The target was a bacterial nucleotidyltransferase.

Target sequence: MAGDQPSPLDTASAQVLRELAVRYGVRDIRVFGSRSRGDARPDSDLDLLVRVDYERGVGRRLVRFCLEASRLLGLRVDVVTERSLDPTLHARILREARALP

Starting nanobody, numbered sequentially along the chain: EVQLVESGGGLVQTGDSLRLSCAASGSISGAILLAWFRQAPGKQRELVARVFGNGGIRYADFAKVRFTISRDTAKQTVYLQMSSLRPEDTAVYYCAVLRSGTTYWGQGTQVTVSS

Predicted complex (target, then binder):
């Protein structure tokens, strides 16, 4: 079951995210939330866990990544890093996070 | 690097059809995404239709029945065929291309649909 779970995102959308990730310095993108659990609707938010290098301007780059991804994919994209995770949700999110297809 | 020029907009009546064109001055080979967006006065820019690098096509819900996106690879052009136009389709329509990590935008073409 775990190895045969449906992909949390279609491959075309994943490629858009990879392309934008290069521009904005975003790495190791994983999907969590309803899309990783398999109970998402087509209009469900896209929740992403990412890694970044913490340098000057990282906050602005993350905001730009999120806004552009949302616009190009046509759905709300929310982005978090491990540092930004609510401690009460941390273990659950890390456990459910799945790599882009 | 890539310049995009939209054309084909204008003033039309409810029920009319229009075809918008987006001509690229450079190669759009290797583009991850080709898309049409629109922005009505006072509204946020919204997605209308997309063609992905693999050829897949996706539409916004409001566009699924009435609009068709296509491309002519030889002419480096993307089209949006709009039919059964309504006043709520009044907007500036923008072409967008995602290539090499950059989203390029045209300057837009105005579509105005009168009742």
């Amino acid at each position: 079951m775990a190895g045969d779970q449906p992909s949390p995102l279609d491959t075309a959308s994943a490629q858009v995210l990879r392309e934008l990730a290069v521009r904005y310095g975003v790495r190791d993108i994983r999907v969590f939330g309803s899309r990783s659990r398999g109970d998402a609707r087509p209009d469900s938010d896209l929740d992403l866990l990412v890694r970044v290098d913490y340098e000057r301007g990282v906050g602005r780059r993350l905001v730009r990544f999120c806004l552009e991804a949302s616009r190009l994919l046509g759905l709300r994209v929310d982005v978090v890093t491990e540092r930004s995770l609510d401690p009460t949700l941390h273990a659950r999110i890390l456990r459910e996070a799945r790599a882009l297809p | 690097e890539v310049q995009l020029v939209e054309s084909g907009g204008g003033l039309v009546q409810t029920g009319d059809s229009l075809r918008l064109s987006c001509a690229a001055s450079g190669s759009i080979s290797g583009a991850i995404l080709l898309a049409w967006f629109r922005q009505a006065p006072g509204k946020q820019r919204e997605l209308v239709a997309r063609v992905f690098g693999n050829g897949g096509i996706r539409y916004a819900d409001f566009a699924k029945v009435r609009f068709t996106i296509s491309r002519d690879t030889a002419k480096q052009t993307v089209y949006l065929q709009m039919s059964s136009l309504r006043p709520e389709d009044t907007a500036v329509y923008y072409c967008a291309v995602l290539r090499s990590g950059t989203t390029y935008w045209g300057q837009g073409t105005q579509v105005t649909v009168s009742s």

All structures and changes in binding were computational predictions, and none was confirmed by measurement.

## Design 1: Phe52Leu

The short version for Phe52Leu, in the binder's CDR2: likely worse binding. The phenylalanine ring had rested against Ala12 and Val16 on a target helix, and the leucine variant could not be placed reliably. The smaller side chain may have covered that nonpolar patch less well in this setting. The starting design remained the running best.

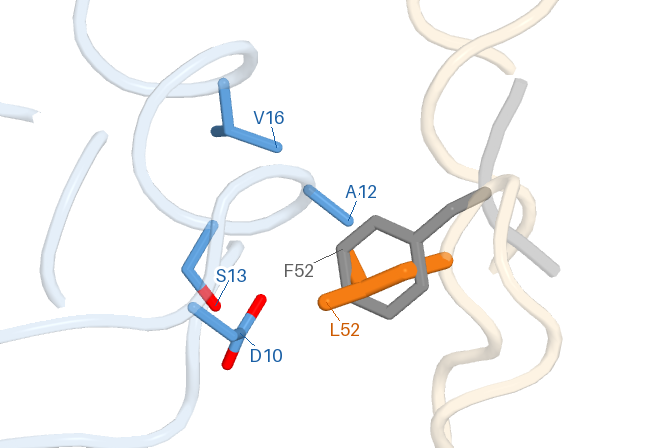
Phe52Leu near target Ala12, Ser13 and Val16, with the old side chain gray, the new one orange and target residues blue. Each close-up shows one of several predicted models, with close polar atoms joined by dashes; the text goes by what most predictions agree on, which may be fewer bonds.

## Design 2: Ile32Ala

Ile32Ala, in CDR1: a better binder, by prediction. Isoleucine had lain across target Gln15, Val16 and Glu19, whereas alanine touched only Glu19. Less contact is not always a loss: a bulky, branched side chain may have crowded the helix. This design became the running best.

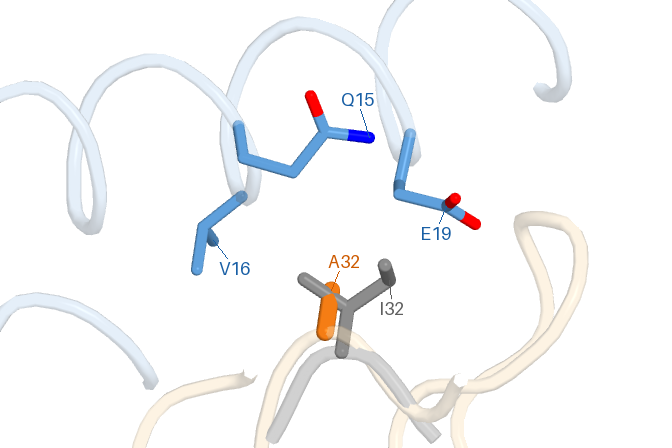
Ile32Ala beside target Gln15, Val16 and Glu19.

## Design 3: Ala32Val and Phe52Met

Upon Ala32Val in CDR1 and Phe52Met in CDR2, the complex was predicted to form far less readily. No dependable binding arrangement emerged to replace the contacts of Ala32 with target Glu19 and of Phe52 with target Ala12 and Val16. One swap added bulk and the other traded a rigid ring for a flexible chain, but their effects could not be separated. Neither was kept.

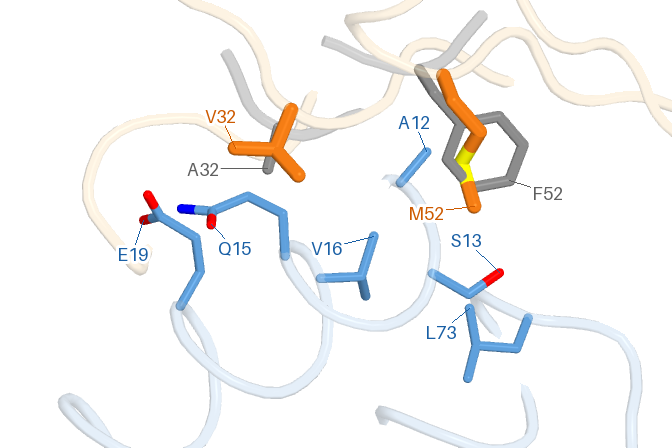
Ala32Val and Phe52Met with target Ala12, Gln15, Val16 and Glu19.

## Design 4: Arg50Tyr

With Arg50Tyr in CDR2, recognition of the target was expected to deteriorate sharply. Arginine had hydrogen-bonded to the backbone of target Leu72 and Leu73, at the end of a helix, and leaned against Leu73. The tyrosine variant's position was uncertain. Helix ends expose carbonyl oxygens that suit arginine's positive, hydrogen-donating tip, a role tyrosine probably could not fill. Arg50 stayed.

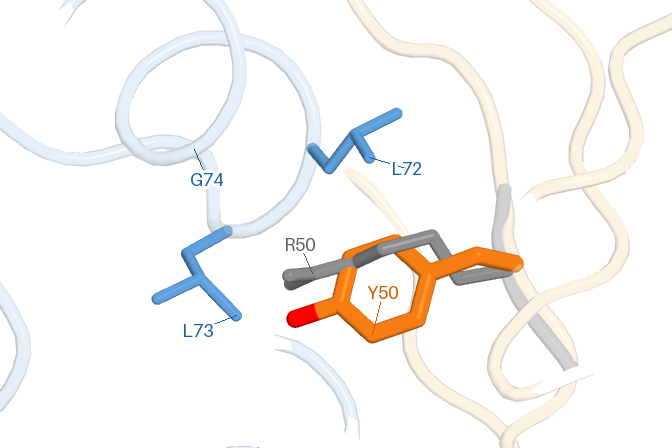
Arg50Tyr, laid onto the earlier design's pose, near target Leu72, Leu73 and Gly74.

## Design 5: Arg99Leu and Ser100Asn

Put simply, Arg99Leu and Ser100Asn in CDR3 made the modelled binder stick more tightly. Position 99 only grazed target Glu19 before and after, and position 100 kept its backbone hydrogen bond to that residue. The contacts therefore did not explain the gain, and neither swap could be credited alone. Both entered the running best.

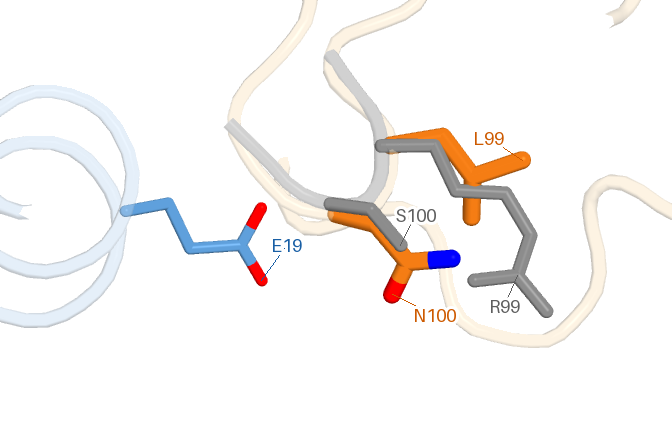
Arg99Leu and Ser100Asn beside target Glu19.

## Design 6: Ala32Gln

The Ala32Gln variant was set against the running best, and its predicted binding was far inferior. Alanine had sat against target Glu19, while the glutamine variant found no convincing fit. Although glutamine can hydrogen-bond to glutamate, its length probably counted against it, in keeping with the earlier gain from shrinking this CDR1 residue. Alanine was retained.

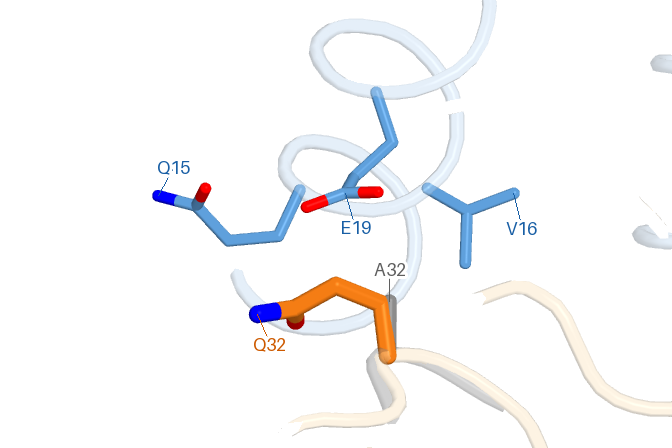
Ala32Gln facing target Gln15, Val16 and Glu19.

## Design 7: Gly101Leu

The short version for Gly101Leu, in CDR3: likely much worse binding. Glycine had hydrogen-bonded through its backbone to target Glu19, and with leucine the complex could not be modelled with confidence. A backbone bond requires a close approach, which a large hydrophobic side chain may have obstructed. The swap was discarded.

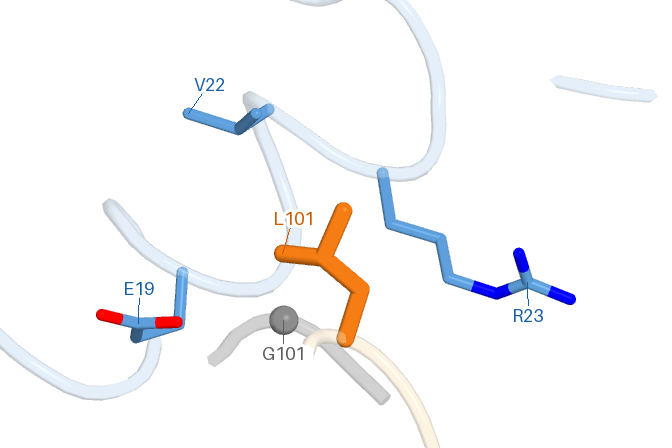
Gly101Leu near target Glu19, Val22 and Arg23.

## Design 8: Arg50Ala and Gly101Asp

Arg50Ala in CDR2 with Gly101Asp in CDR3: a far worse binder, as computed, with no trustworthy placement on the target. Alanine removed the side chain that had bonded to the backbone of target Leu72 and Leu73. Aspartate put a negative charge where glycine had bonded to the target's negative Glu19. Either could have been responsible, and both were dropped.

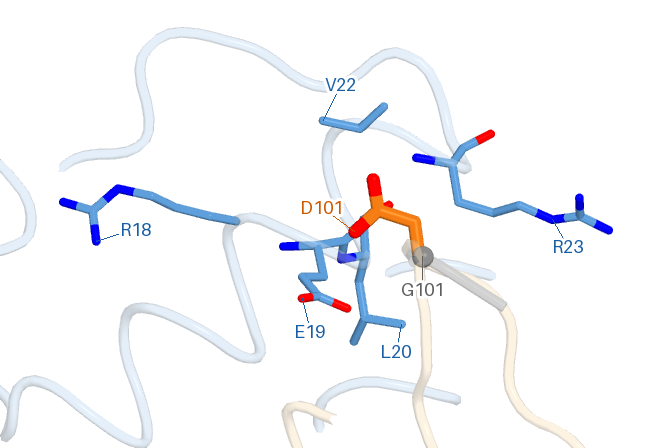
Gly101Asp, laid onto the earlier design's pose, among target Glu19, Leu20, Val22 and Arg23.

## Design 9: Gly101Ser

Upon Gly101Ser, the modelled complex formed more readily. Serine preserved glycine's backbone hydrogen bond to target Glu19, added hydrogen bonds to that residue's backbone and side chain, and nestled against target Val22 and Arg23. Elsewhere, the binder's Leu98 lost contact with target Leu72.

Serine seemed to supply what leucine and aspartate could not: a small, uncharged hydrogen-bond donor beside an acidic residue. This design became the running best.

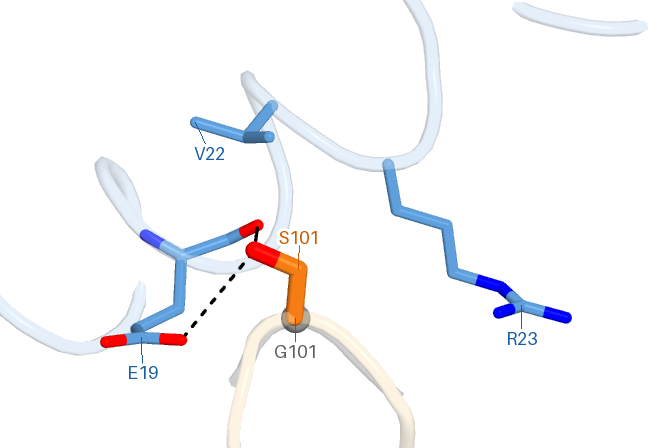
Gly101Ser against target Glu19, Val22 and Arg23.

## Design 10: Thr103Leu

With Thr103Leu in CDR3, recognition of the target was predicted to deteriorate. Threonine had hydrogen-bonded to target Glu68, whereas leucine, lacking a hydroxyl, merely brushed target Arg23, Glu68 and Leu72. The binder's Leu33 gained contact with target Val16, and its Ser101 with target Glu19, but these apparently did not make up for the lost bond. Thr103 stayed.

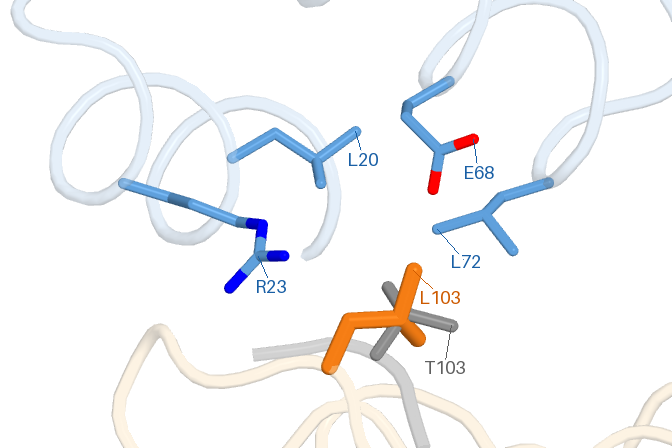
Thr103Leu among target Leu20, Arg23, Glu68 and Leu72.

## Design 11: Phe52Thr

Put simply, Phe52Thr was expected to make the binder stick far less tightly. The CDR2 phenylalanine had covered target Ala12 and Val16, and the threonine variant had no well-defined position. Short and partly polar, threonine probably offered too little hydrophobic surface for this patch. The running best was unchanged.

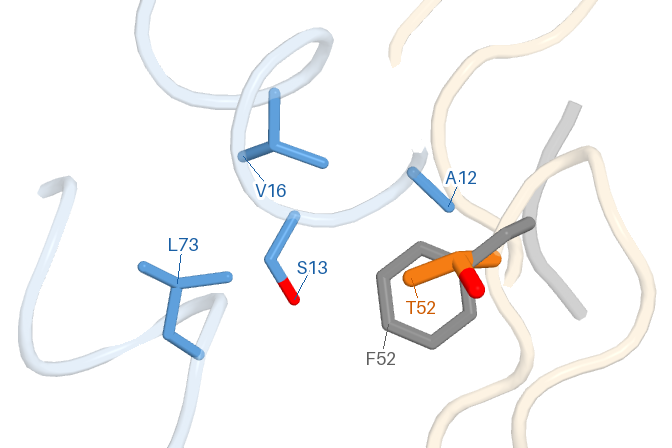
Phe52Thr near target Ala12, Ser13, Val16 and Leu73.

## Design 12: Leu98Ile

The Leu98Ile variant was compared with the running best, and its computed binding was far inferior. This CDR3 leucine had fitted against target Val16, Glu19 and Leu20, but isoleucine gave no reliable complex. The two residues are equal in size and similarly hydrophobic, so shape was the likely cause: isoleucine branches closer to the backbone. Leu98 was kept.

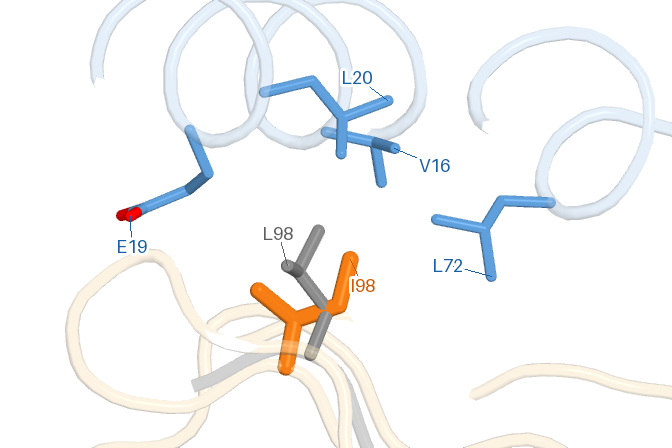
Leu98Ile beside target Val16, Glu19, Leu20 and Leu72.

## Design 13: Asn54Met

The short version for Asn54Met, in CDR2: likely much worse binding. Asparagine had only skimmed target Thr11 and Ala12, yet the methionine variant could not be positioned with any certainty. Such light contact did not explain the result, although asparagine often supports tight turns and may have helped shape the loop. The swap was not carried forward.

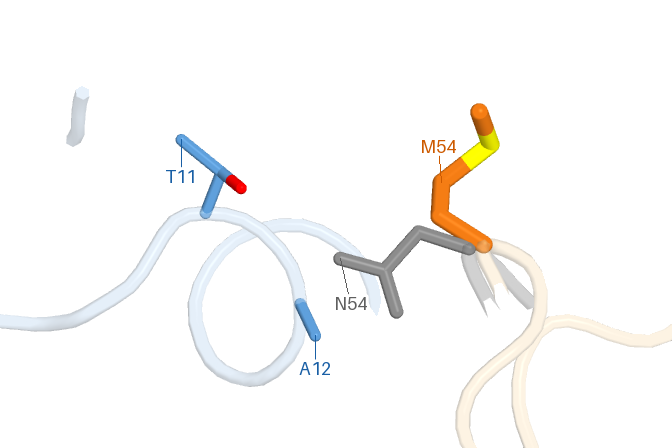
Asn54Met next to target Thr11 and Ala12.

## Design 14: Phe52Leu

Phe52Leu, now on a binder carrying Ala32, Leu99, Asn100 and Ser101: a better binder, by prediction. Where phenylalanine had met target Ala12 and Val16, leucine met Ala12 and Ser13.

Other contacts shifted too. The binder's Leu33 reached target Val16, its Asn54 settled against target Ala12, and its Arg58 met target Gly74. Meanwhile, binder Ala32 left target Glu19, and binder Arg50 gave up its bond to the target Leu72 backbone and its nonpolar contact with Leu73.

The same swap had been unfavorable in the starting design, so the intervening changes presumably let the interface settle differently around leucine. A swap's value can depend on its background. This design became the running best.

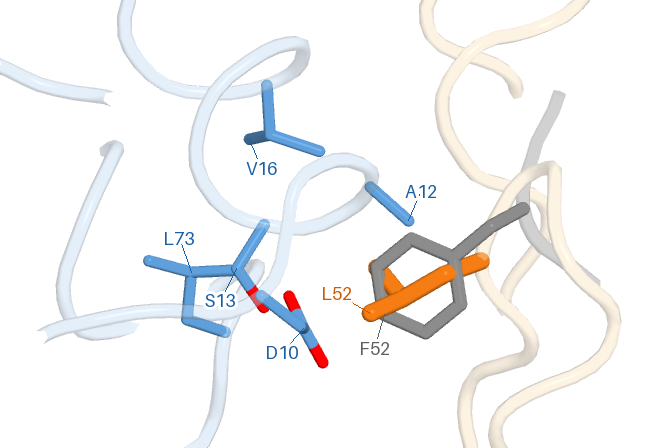
Phe52Leu with target Ala12, Ser13, Val16 and Leu73.

## Design 15: Leu98Tyr

Upon Leu98Tyr, the complex was predicted to form far less readily. Leucine's fit against target Val16, Glu19 and Leu20 gave way to an uncertain arrangement. Tyrosine's large ring and polar tip probably did not suit the space. Taken with the isoleucine result, this suggested a site selective for leucine's shape, and Leu98 stayed.

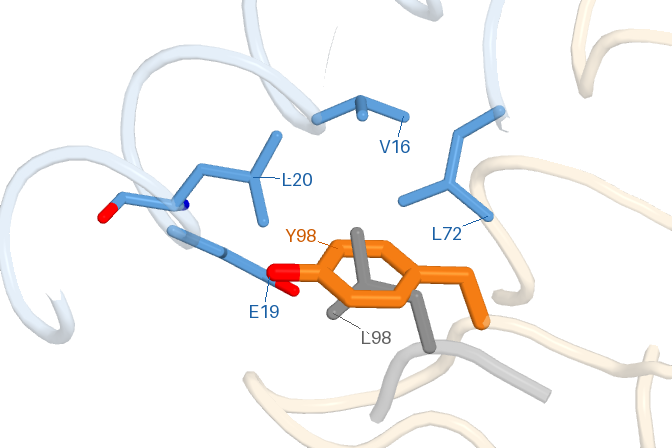
Leu98Tyr beside target Val16, Glu19, Leu20 and Leu72.

## Design 16: Ala32Val

With Ala32Val, this time alone, recognition of the target was expected to deteriorate. Alanine now rested against target Val16, while valine spanned Gln15, Val16 and Glu19, as the original isoleucine had. Broader contact again went with poorer predicted binding, supporting the idea that this CDR1 position had little room. Alanine was retained.

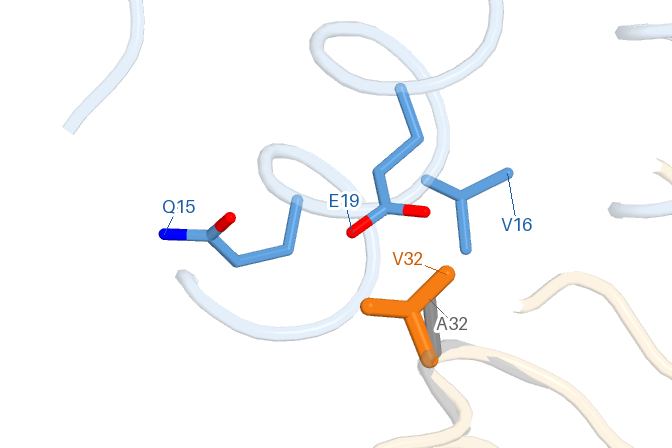
Ala32Val against target Gln15, Val16 and Glu19.

## Design 17: Leu33Phe

Put simply, Leu33Phe in CDR1 made the modelled binder stick far less tightly. Leucine had bridged target Val16 and Leu72, which lie on separate helices, and the phenylalanine variant yielded no credible placement. The ring was suitably hydrophobic but probably too large or rigid for the gap. The swap was dropped.

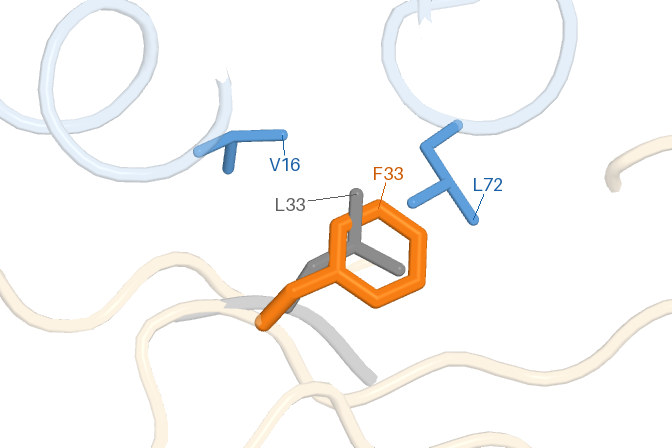
Leu33Phe near target Val16 and Leu72.

## Design 18: Ser101Asp

The Ser101Asp variant was set against the running best, and its predicted binding was far inferior. Aspartate kept the binder's backbone hydrogen bond to target Glu19 and the contact with target Val22. However, it lost serine's bond to the Glu19 backbone and brought a negative charge close to that glutamate. Repulsion and the missing hydroxyl were the likely causes, and Ser101 stayed.

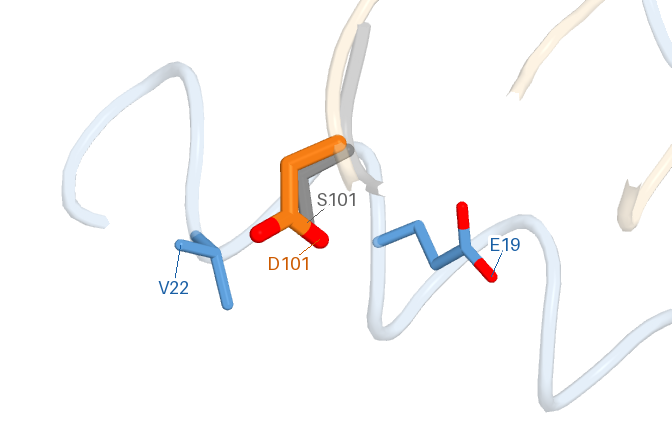
Ser101Asp beside target Glu19 and Val22.

## The overall best

Design 14 was the overall best, carrying Ile32Ala, Phe52Leu, Arg99Leu, Ser100Asn and Gly101Ser. Its predicted binding was far better than that of the starting nanobody, although the modelled interface was only moderately certain.

Final sequence: EVQLVESGGGLVQTGDSLRLSCAASGSISGAALLAWFRQAPGKQRELVARVLGNGGIRYADFAKVRFTISRDTAKQTVYLQMSSLRPEDTAVYYCAVLLNSTTYWGQGTQVTVSS

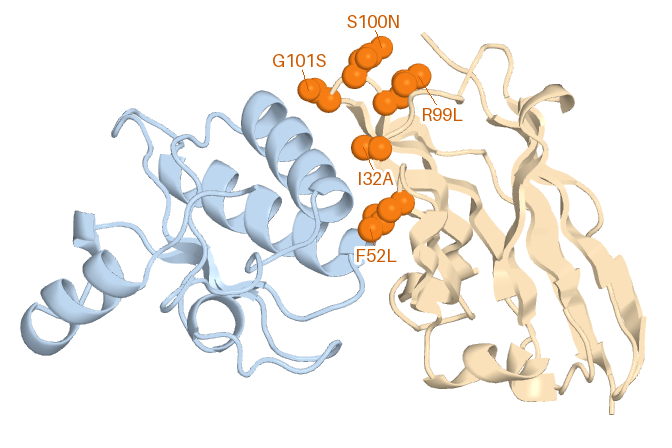
The whole final complex, with the target pale blue, the binder pale orange and the side chains that differ from the start as orange spheres.

## What this target wants from a binder

The predictions favored closely fitted hydrophobic side chains against the target's helices. Binder Leu98 covered target Val16, Glu19 and Leu20, and binder Leu33 bridged target Val16 and Leu72. Framework Phe37, never varied, lay against target Arg71 and Leu72. Position 32 did best with a small alanine. Position 52, by target Ala12, suited a sizeable hydrophobic residue: phenylalanine at first, and leucine once the other swaps were present.

Around that core, the predictions favored well-placed hydrogen bonds. Target Glu19 was held by the backbone of binder residues 100 and 101, and the small, neutral Ser101 also bonded to its backbone. Binder Thr103 supplied a hydroxyl for target Glu68, and binder Arg50 bonded to the target Leu73 backbone. Binder Asn54, against target Ala12, was also worth preserving.

The predictions disfavored extra bulk at binder positions 32 and 33, isoleucine or tyrosine at 98, threonine at 52, methionine at 54, and a large or acidic residue at 101. They also argued against giving up the hydrogen-bonding side chains of Arg50 and Thr103. One possible weakness went untested: the binder's framework Arg45 lay close to the similarly charged target Arg71.